# Changing a minibinder against a Lachnospiraceae metallophosphoesterase

The surface covered by this minibinder lay across two helices and the adjoining loops of a metallophosphoesterase from Lachnospiraceae. A phenylalanine, a cysteine and an isoleucine formed a nonpolar patch there, bordered by lysines and acidic side chains. All structures were predicted, and every binding outcome was computed from them rather than measured.

Target sequence, possibly one domain of the protein: MNFYIADMHFGHKNVIRYDNRPFDSIEEMDKAMITLWNETVGDNDVVYILGDFSWYKEEKTAFILGCLKGHKVLIRGNHDHISPKVARHFERICEYAEIKDGEEKVVMSHYPMPFWNGQHRNSIHLYGHVHNSHQYNYCLSIEKELRQLQDIPMRMFNVGCMMTYMNYMPRTLNEILESKGGTEDGQK

Starting binder, 63 residues: MTEEIKKKIKEIASKGYDEELVDEFLDEYKPKIRAGEADLEEFKLFMEFLDAFENGDFEKLRR

The predicted pose of the binder on its target:
């Protein structure tokens, strides 16, 4: 089973306030995210981490990775510093990936892209980086304009862990796509 | 369980810096965390141990 998540920010105290994360401390956040991951992901599953995984140095980052179930693929973000000790926990480290997940083509990068490979054939773009910020709101405005004015398919999704539909755990593609049904009705 | 973690930390500290003992300690607790068997207090103690080890604070580890 393939799972997707971005922007966990293990060890980042300030992200709790920045994203309005529902945790009182770094330790509470980190433990909660590890618990949620391990309740969802099995040992034979694959998790695609779309960047900004940890603010810790290598020892704590490697330890956390060793505590997380499943095979891990890192799509590097701007804050991912990868030592040899950390790198061994990933099956693959890259900055861009395309995979097949069921009938869907999935195009992944840390940063949102308004145009991606296979877009006109309804491929899906997953991204992180922007969290629930003003930058995310700009992404939504660009997406709306391209969809409405240019009739361009815009099947793109923020998989940052702080998104309501992510709820701080890795999600399957189907779970992420189901959030779009609510988004299509989201003028309410 | 908290006292077990404290006891092992003190034991490692009493033997000085020994990377193999630290690695064995880390490997012992990963499965417990993966299984959801560690509470928040235990997790905090373990993260404090890693912080001290990572920063080379050997006096803290010896206590």
């Amino acid at each position: 089973m393939n799972f997707y998540i971005a922007d966990m920010h293990f060890g980042h105290k300030n992200v709790i306030r920045y994203d309005n994360r529902p945790f009182d401390s770094i330790e509470e956040m980190d433990k909660a995210m590890i618990t949620l991951w391990n309740e969802t992901v099995g040992d034979n599953d694959v998790v695609y981490i779309l960047g900004d995984f940890s603010w810790y140095k290598e020892e704590k980052t490697a330890f956390i990775l060793g505590c997380l179930k499943g095979h891990k693929v890192l799509i590097r973000g701007n804050h991912d510093h990868i030592s040899p000790k950390v790198a061994r926990h990933f099956e693959r480290i890259c900055e861009y990936a395309e995979i097949k997940d069921g009938e869907e083509k999935v195009v992944m990068s840390h940063y949102p892209m308004p145009f991606w490979n296979g877009q006109h054939r309804n491929s899906i773009h997953l991204y992180g980086h922007v969290h629930n910020s003003h930058q995310y709101n700009y992404c939504l405005s660009i997406e709306k304009e391209l969809r409405q004015l240019q009739d361009i398919p815009m099947r793109m999704f923020n998989v940052g862990c702080m998104m309501t539909y992510m709820n701080y755990m890795p999600r399957t593609l189907n779970e992420i796509l189901e959030s779009k049904g609510g988004t299509e009705d989201g003028q309410k | 369980m908290t006292e077990e973690i404290k006891k092992k930390i003190k034991e490692i500290a009493s033997k000085g810096y020994d990377e193999e003992l630290v690695d064995e300690f880390l490997d012992e607790y990963k499965p417990k965390i993966r299984a959801g068997e560690a509470d928040l207090e235990e997790f905090k103690l373990f993260m404090e141990f890693l912080d001290a080890f990572e920063n080379g604070d050997f006096e803290k580890l010896r206590r």

From the binder's second helix, L26, K30 and I33 gathered around target F63, while R34 formed a salt bridge with target D43. From its third helix, F43 rested against target E27, D30, K31 and I34, and F46, M47 and L50 covered the area around target K60 and F63. Binder D51 paired with target K60, and binder E54 hydrogen-bonded to the target backbone at E58 and E59.

Each trial applied changes, chosen by a script, to the best binder so far, called the template.

## Trial 1: I to L at position 33, D to L at position 39, F to Y at position 43

Predicted binding was reduced, and the template stayed. Y43 made a hydrogen bond to target D30 but lost the packing against target K31 and I34, although L33 now reached I34. Position 39 remained marginal. Trading nonpolar contact for a polar one may have been costly, but that change was not tested alone.

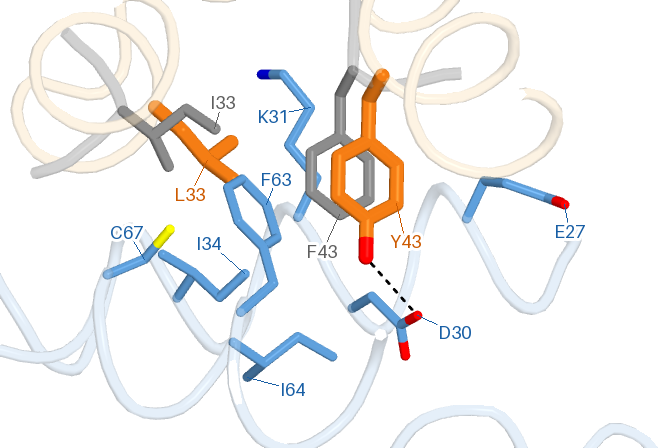
F to Y at position 43 and I to L at position 33, with old side chains gray, new ones orange and target residues, including D30, I34 and F63, blue. These views use one predicted model apiece and draw its polar contacts as dashes; the text counts only contacts that most of the models share.

## Trial 2: L to I at position 50

This change left predicted binding essentially unchanged and was not kept. Isoleucine preserved the contacts with target K60 and F63 and added one with E59. The two side chains have the same size and similar hydrophobicity, which probably let either fill the site.

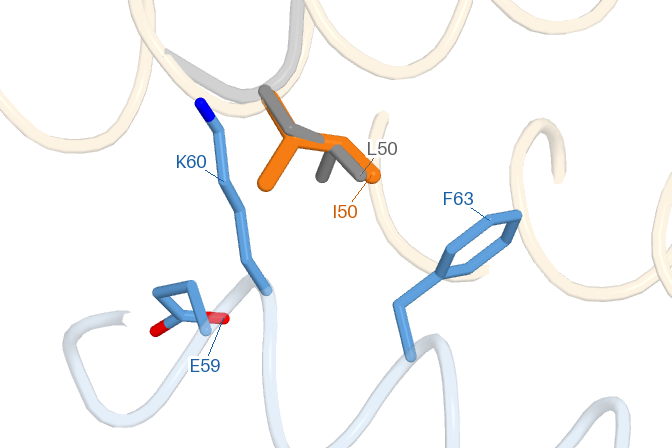
L to I at position 50, beside target E59, K60 and F63.

## Trial 3: I to V at position 33, A to L at position 38, E to R at position 54

Predicted binding was greatly reduced, and the changes were discarded. The variant could not be placed reliably on the target, so its contacts were unknown. In the template, the backbone of loop residue A38 had bonded to target K31. Arginine cannot accept hydrogen bonds as the E54 carboxylate can, which offered one possible cause.

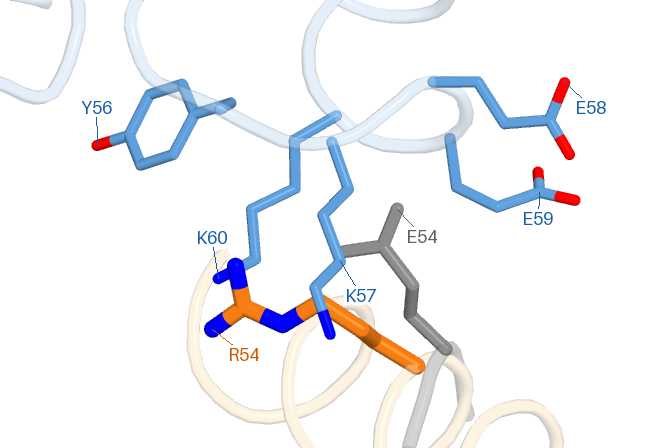
E to R at position 54 near target K57, E58 and E59, with the variant laid onto the template's pose.

## Trial 4: K to E at position 30, F to M at position 46, E to K at position 54

These changes also greatly reduced predicted binding and were dropped. No dependable arrangement of the complex emerged. Two neighbours of target F63 had been altered, and position 54 had again turned positive near target K57 and K60, so either disturbed packing or repulsion could have contributed.

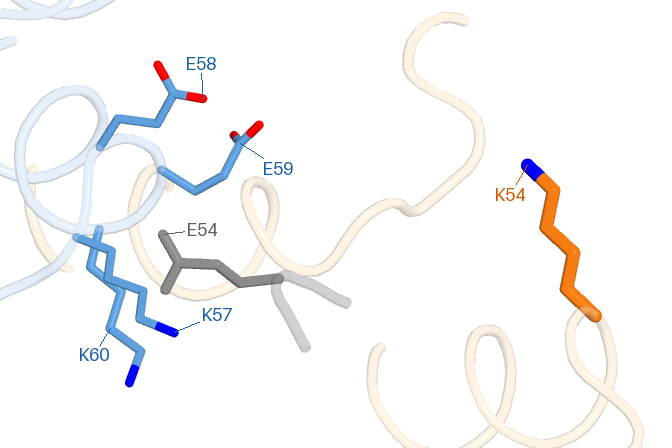
E to K at position 54, superimposed on the template's pose beside target K57 through K60.

## Trial 5: K to M at position 30, R to K at position 34, D to E at position 51

The result was greatly reduced predicted binding, so the template stood. The variant's placement was uncertain. R34 had linked target D43 with the target backbone at G66 and L68, a network that lysine's single amino group might not sustain, although the other changes could not be excluded.

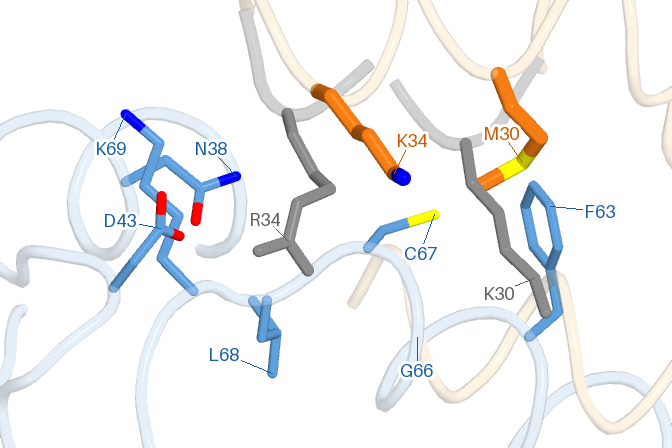
R to K at position 34 and K to M at position 30, overlaid on the template's pose near target D43, G66 and L68.

## Trial 6: D to E at position 23, I to V at position 33, F to Y at position 53

Predicted binding was improved, and all three changes entered the template. The longer E23 reached target K85 to form a salt bridge, though it also approached the like-charged target E59. V33 retained target C67 but left F63, which binder Y29 now touched, and Y53 only grazed target E59. The new ion pair may have helped, but its share was not isolated.

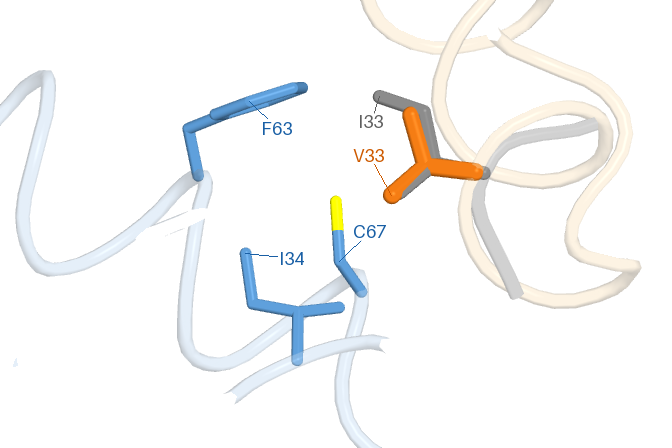
I to V at position 33, with target I34, F63 and C67.

## Trial 7: K to R at position 30, D to S at position 39, L to S at position 50

With predicted binding greatly reduced, this variant was set aside. S50 lost target K60 and scarcely reached F63, and binder R30 and Y29 lacked their positions' former contacts with that ring. Position 39 stayed peripheral. A small polar serine probably left the nonpolar patch poorly covered.

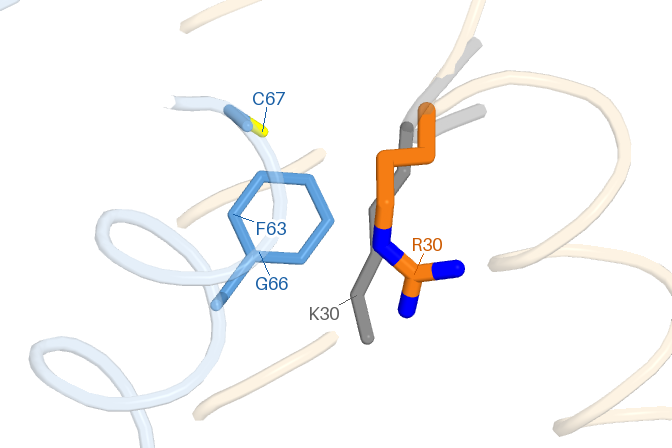
K to R at position 30, near target F63, G66 and C67.

## Trial 8: F to H at position 43, K to E at position 44, L to M at position 50

Predicted binding was sharply reduced, and nothing was carried forward. The smaller, more polar H43 held only target K31, while M50 lay against target E59 and K60 without reaching F63. E44 put a negative charge beside target E27. Both thinner packing and repulsion were plausible causes.

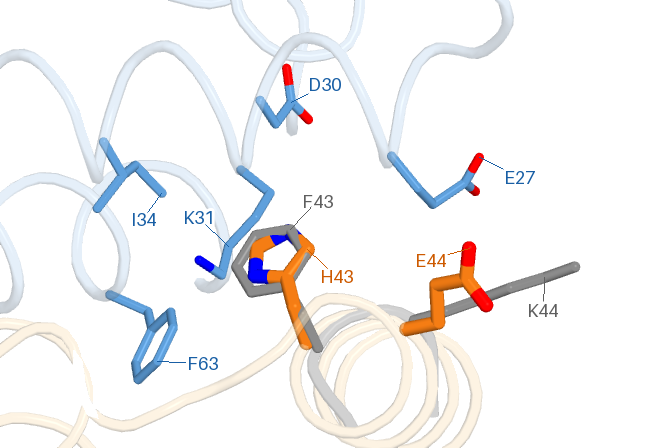
F to H at position 43 and K to E at position 44, with target E27, D30, K31 and I34.

## Trial 9: K to I at position 30

This single change improved predicted binding and joined the template. I30 touched target F63 and C67, though no longer G66. Binder F43 gained target F63, Y53 settled against target E59, and E23 moved clear of that acid. Replacing a flexible, charged side chain with a branched hydrocarbon probably suited the nonpolar patch.

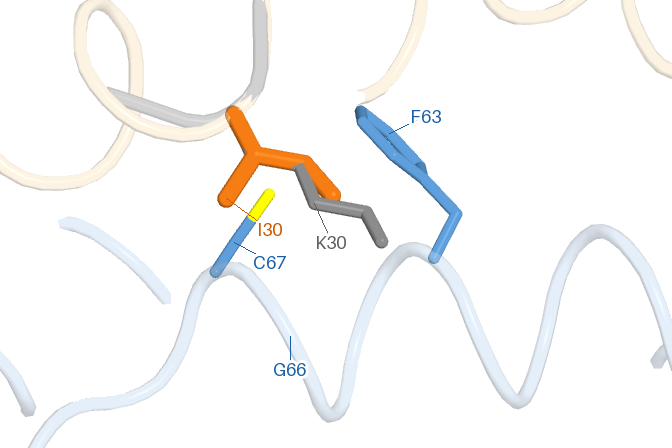
K to I at position 30, beside target F63, G66 and C67.

## Trial 10: Y to M at position 17, F to L at position 46, F to P at position 58

Predicted binding was improved again, making this variant the template. L46 met target F63 as phenylalanine had, and positions 17 and 58 had no stable target contact before or after. Binder I30 gained target G66, while Y29 and F43 lost target F63. These contacts did not explain the improvement.

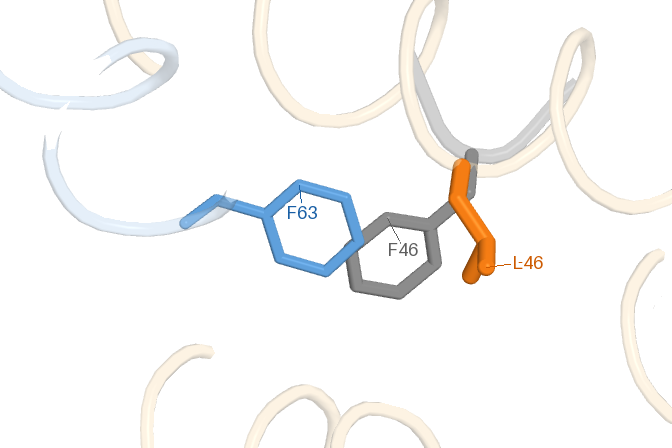
F to L at position 46, next to target F63.

## Trial 11: M to A at position 47, L to M at position 50, E to P at position 54

Together these changes greatly reduced predicted binding, and none was retained. A47 made a backbone hydrogen bond to target K60 but gave up methionine's packing against target Y56, K60 and F63. M50 kept leucine's partners. P54 lost target K57 and the hydrogen bonding to the target backbone, and proline may also have distorted the third helix.

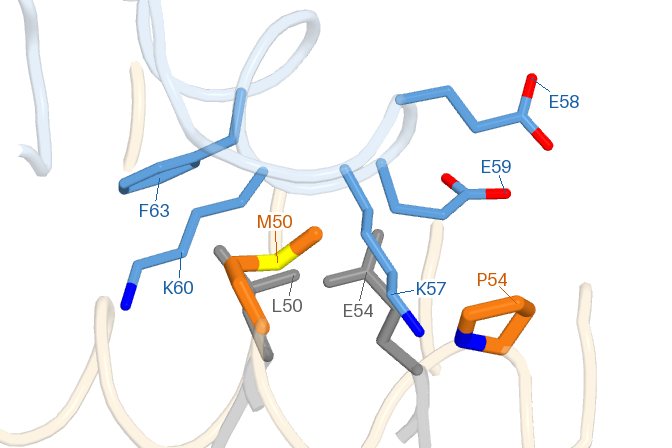
L to M at position 50 and E to P at position 54, near target K57 through K60 and F63.

## Trial 12: S to R at position 14, L to I at position 50, R to L at position 62

The variant showed improved predicted binding and became the template. I50 added target E59 to its contacts, and binder D51 now rested against its salt-bridge partner, target K60. Positions 14 and 62 made no lasting contact with the target. Since isoleucine alone had been neutral in trial 2, the gain may have depended on the other changes or on the newer template.

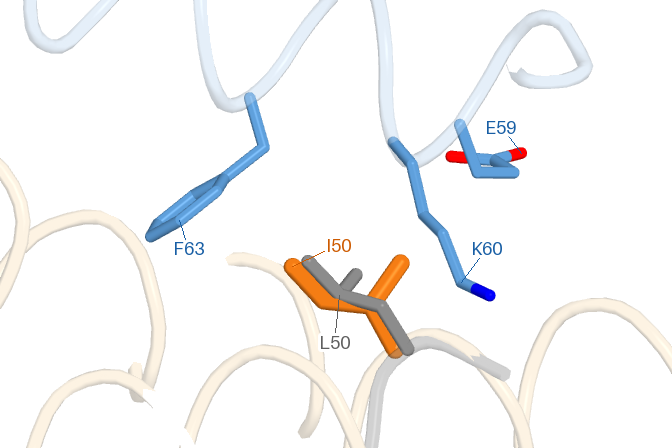
L to I at position 50, among target E59, K60 and F63.

## Trial 13: V to T at position 33, A to E at position 38, M to S at position 47

Predicted binding was strongly reduced, leaving the template in place. T33 and E38 preserved the contacts with target C67 and K31, respectively. S47 hydrogen-bonded to target K60 but lost methionine's packing, and binder L46 left target F63. As in trial 11, the result suggested that a hydrogen bond could not replace nonpolar bulk at position 47.

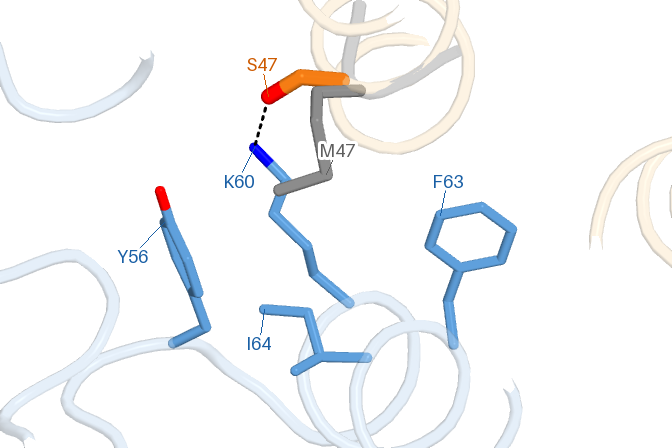
M to S at position 47, with target Y56, K60, F63 and I64.

## Trial 14: T to A at position 2, K to M at position 44, D to E at position 51

Predicted binding was about the same, and the changes were not adopted. M44 still lay against target E27, E51 maintained the salt bridge with target K60, and position 2 had no steady contact. Position 51 apparently tolerated either acid, making it a less likely cause of the loss in trial 5.

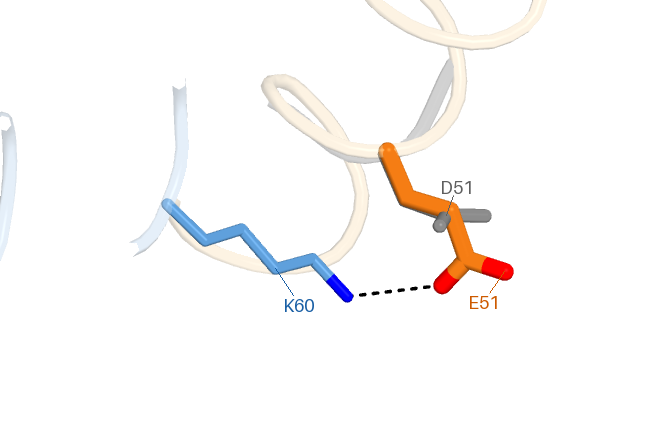
D to E at position 51, beside target K60.

## Trial 15: L to F at position 26, F to L at position 43, E to N at position 54

This combination reduced predicted binding and was rejected. F26 stayed on target F63, but L43 exchanged target D30 and I34 for F63. The shorter, neutral N54 lost target K57 and the hydrogen bond to the backbone of target E59. Losses at either end of the third helix may have mattered.

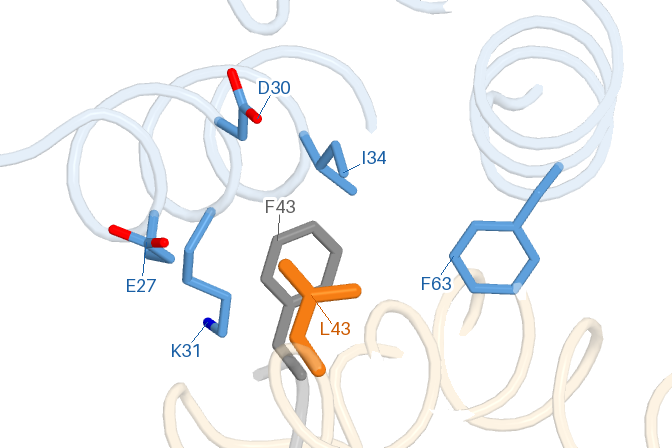
F to L at position 43, near target D30, K31, I34 and F63.

## Trial 16: I to Y at position 50

On its own, this change greatly reduced predicted binding, so isoleucine stayed. Y50 hydrogen-bonded to target R88 but left target K60, whose salt bridge switched from binder D51 to E48. Binder L26 lost target F63, and R34 lost its bond to target L68. The bulky ring probably forced the binder into a less favorable position.

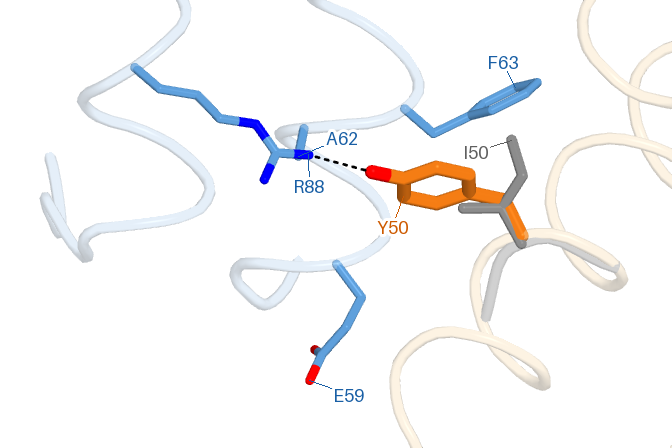
I to Y at position 50 near target E59, A62, F63 and R88, with the template laid onto the variant's pose.

## The final design

The template from trial 12 was the best overall, with greatly improved predicted binding relative to the start. It carried the changes from trials 6, 9, 10 and 12.

Final sequence: MTEEIKKKIKEIARKGMDEELVEEFLDEYIPKVRAGEADLEEFKLLMEFIDAYENGDPEKLLR

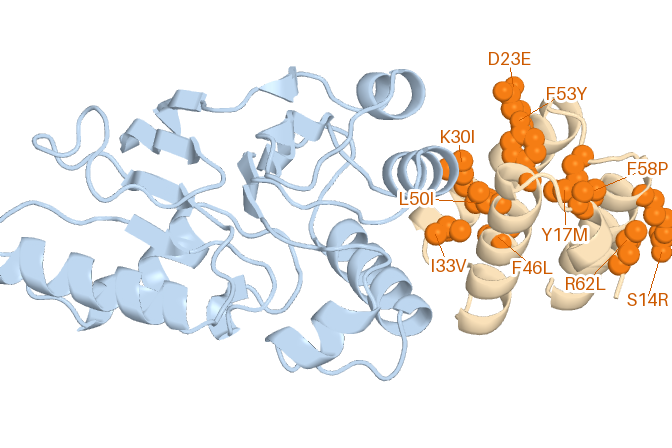
The final complex, with the target pale blue, the binder pale orange and side chains that differ from the start as orange spheres.

## What this target wanted from a binder

The predictions favored nonpolar cover over target F63 and C67, supplied by binder L26, I30, V33, L46, M47 and I50. Isoleucine at position 30 was the only improvement isolated by a single change. Position 50 suited leucine or isoleucine, and position 47 appeared to need a long hydrophobic side chain.

Around that core, the favored designs kept F43 against target D30, K31 and I34, and R34 between target D43 and the nearby backbone. They also kept an acid at position 51 for target K60, and E54 at the backbone of target E59.

The predictions argued most directly against tyrosine at position 50. Small residues at positions 47 and 50, and replacements of R34, F43 or E54, also accompanied reduced predicted binding, though always alongside other changes. New hydrogen bonds repeatedly failed to rescue variants that had lost packing.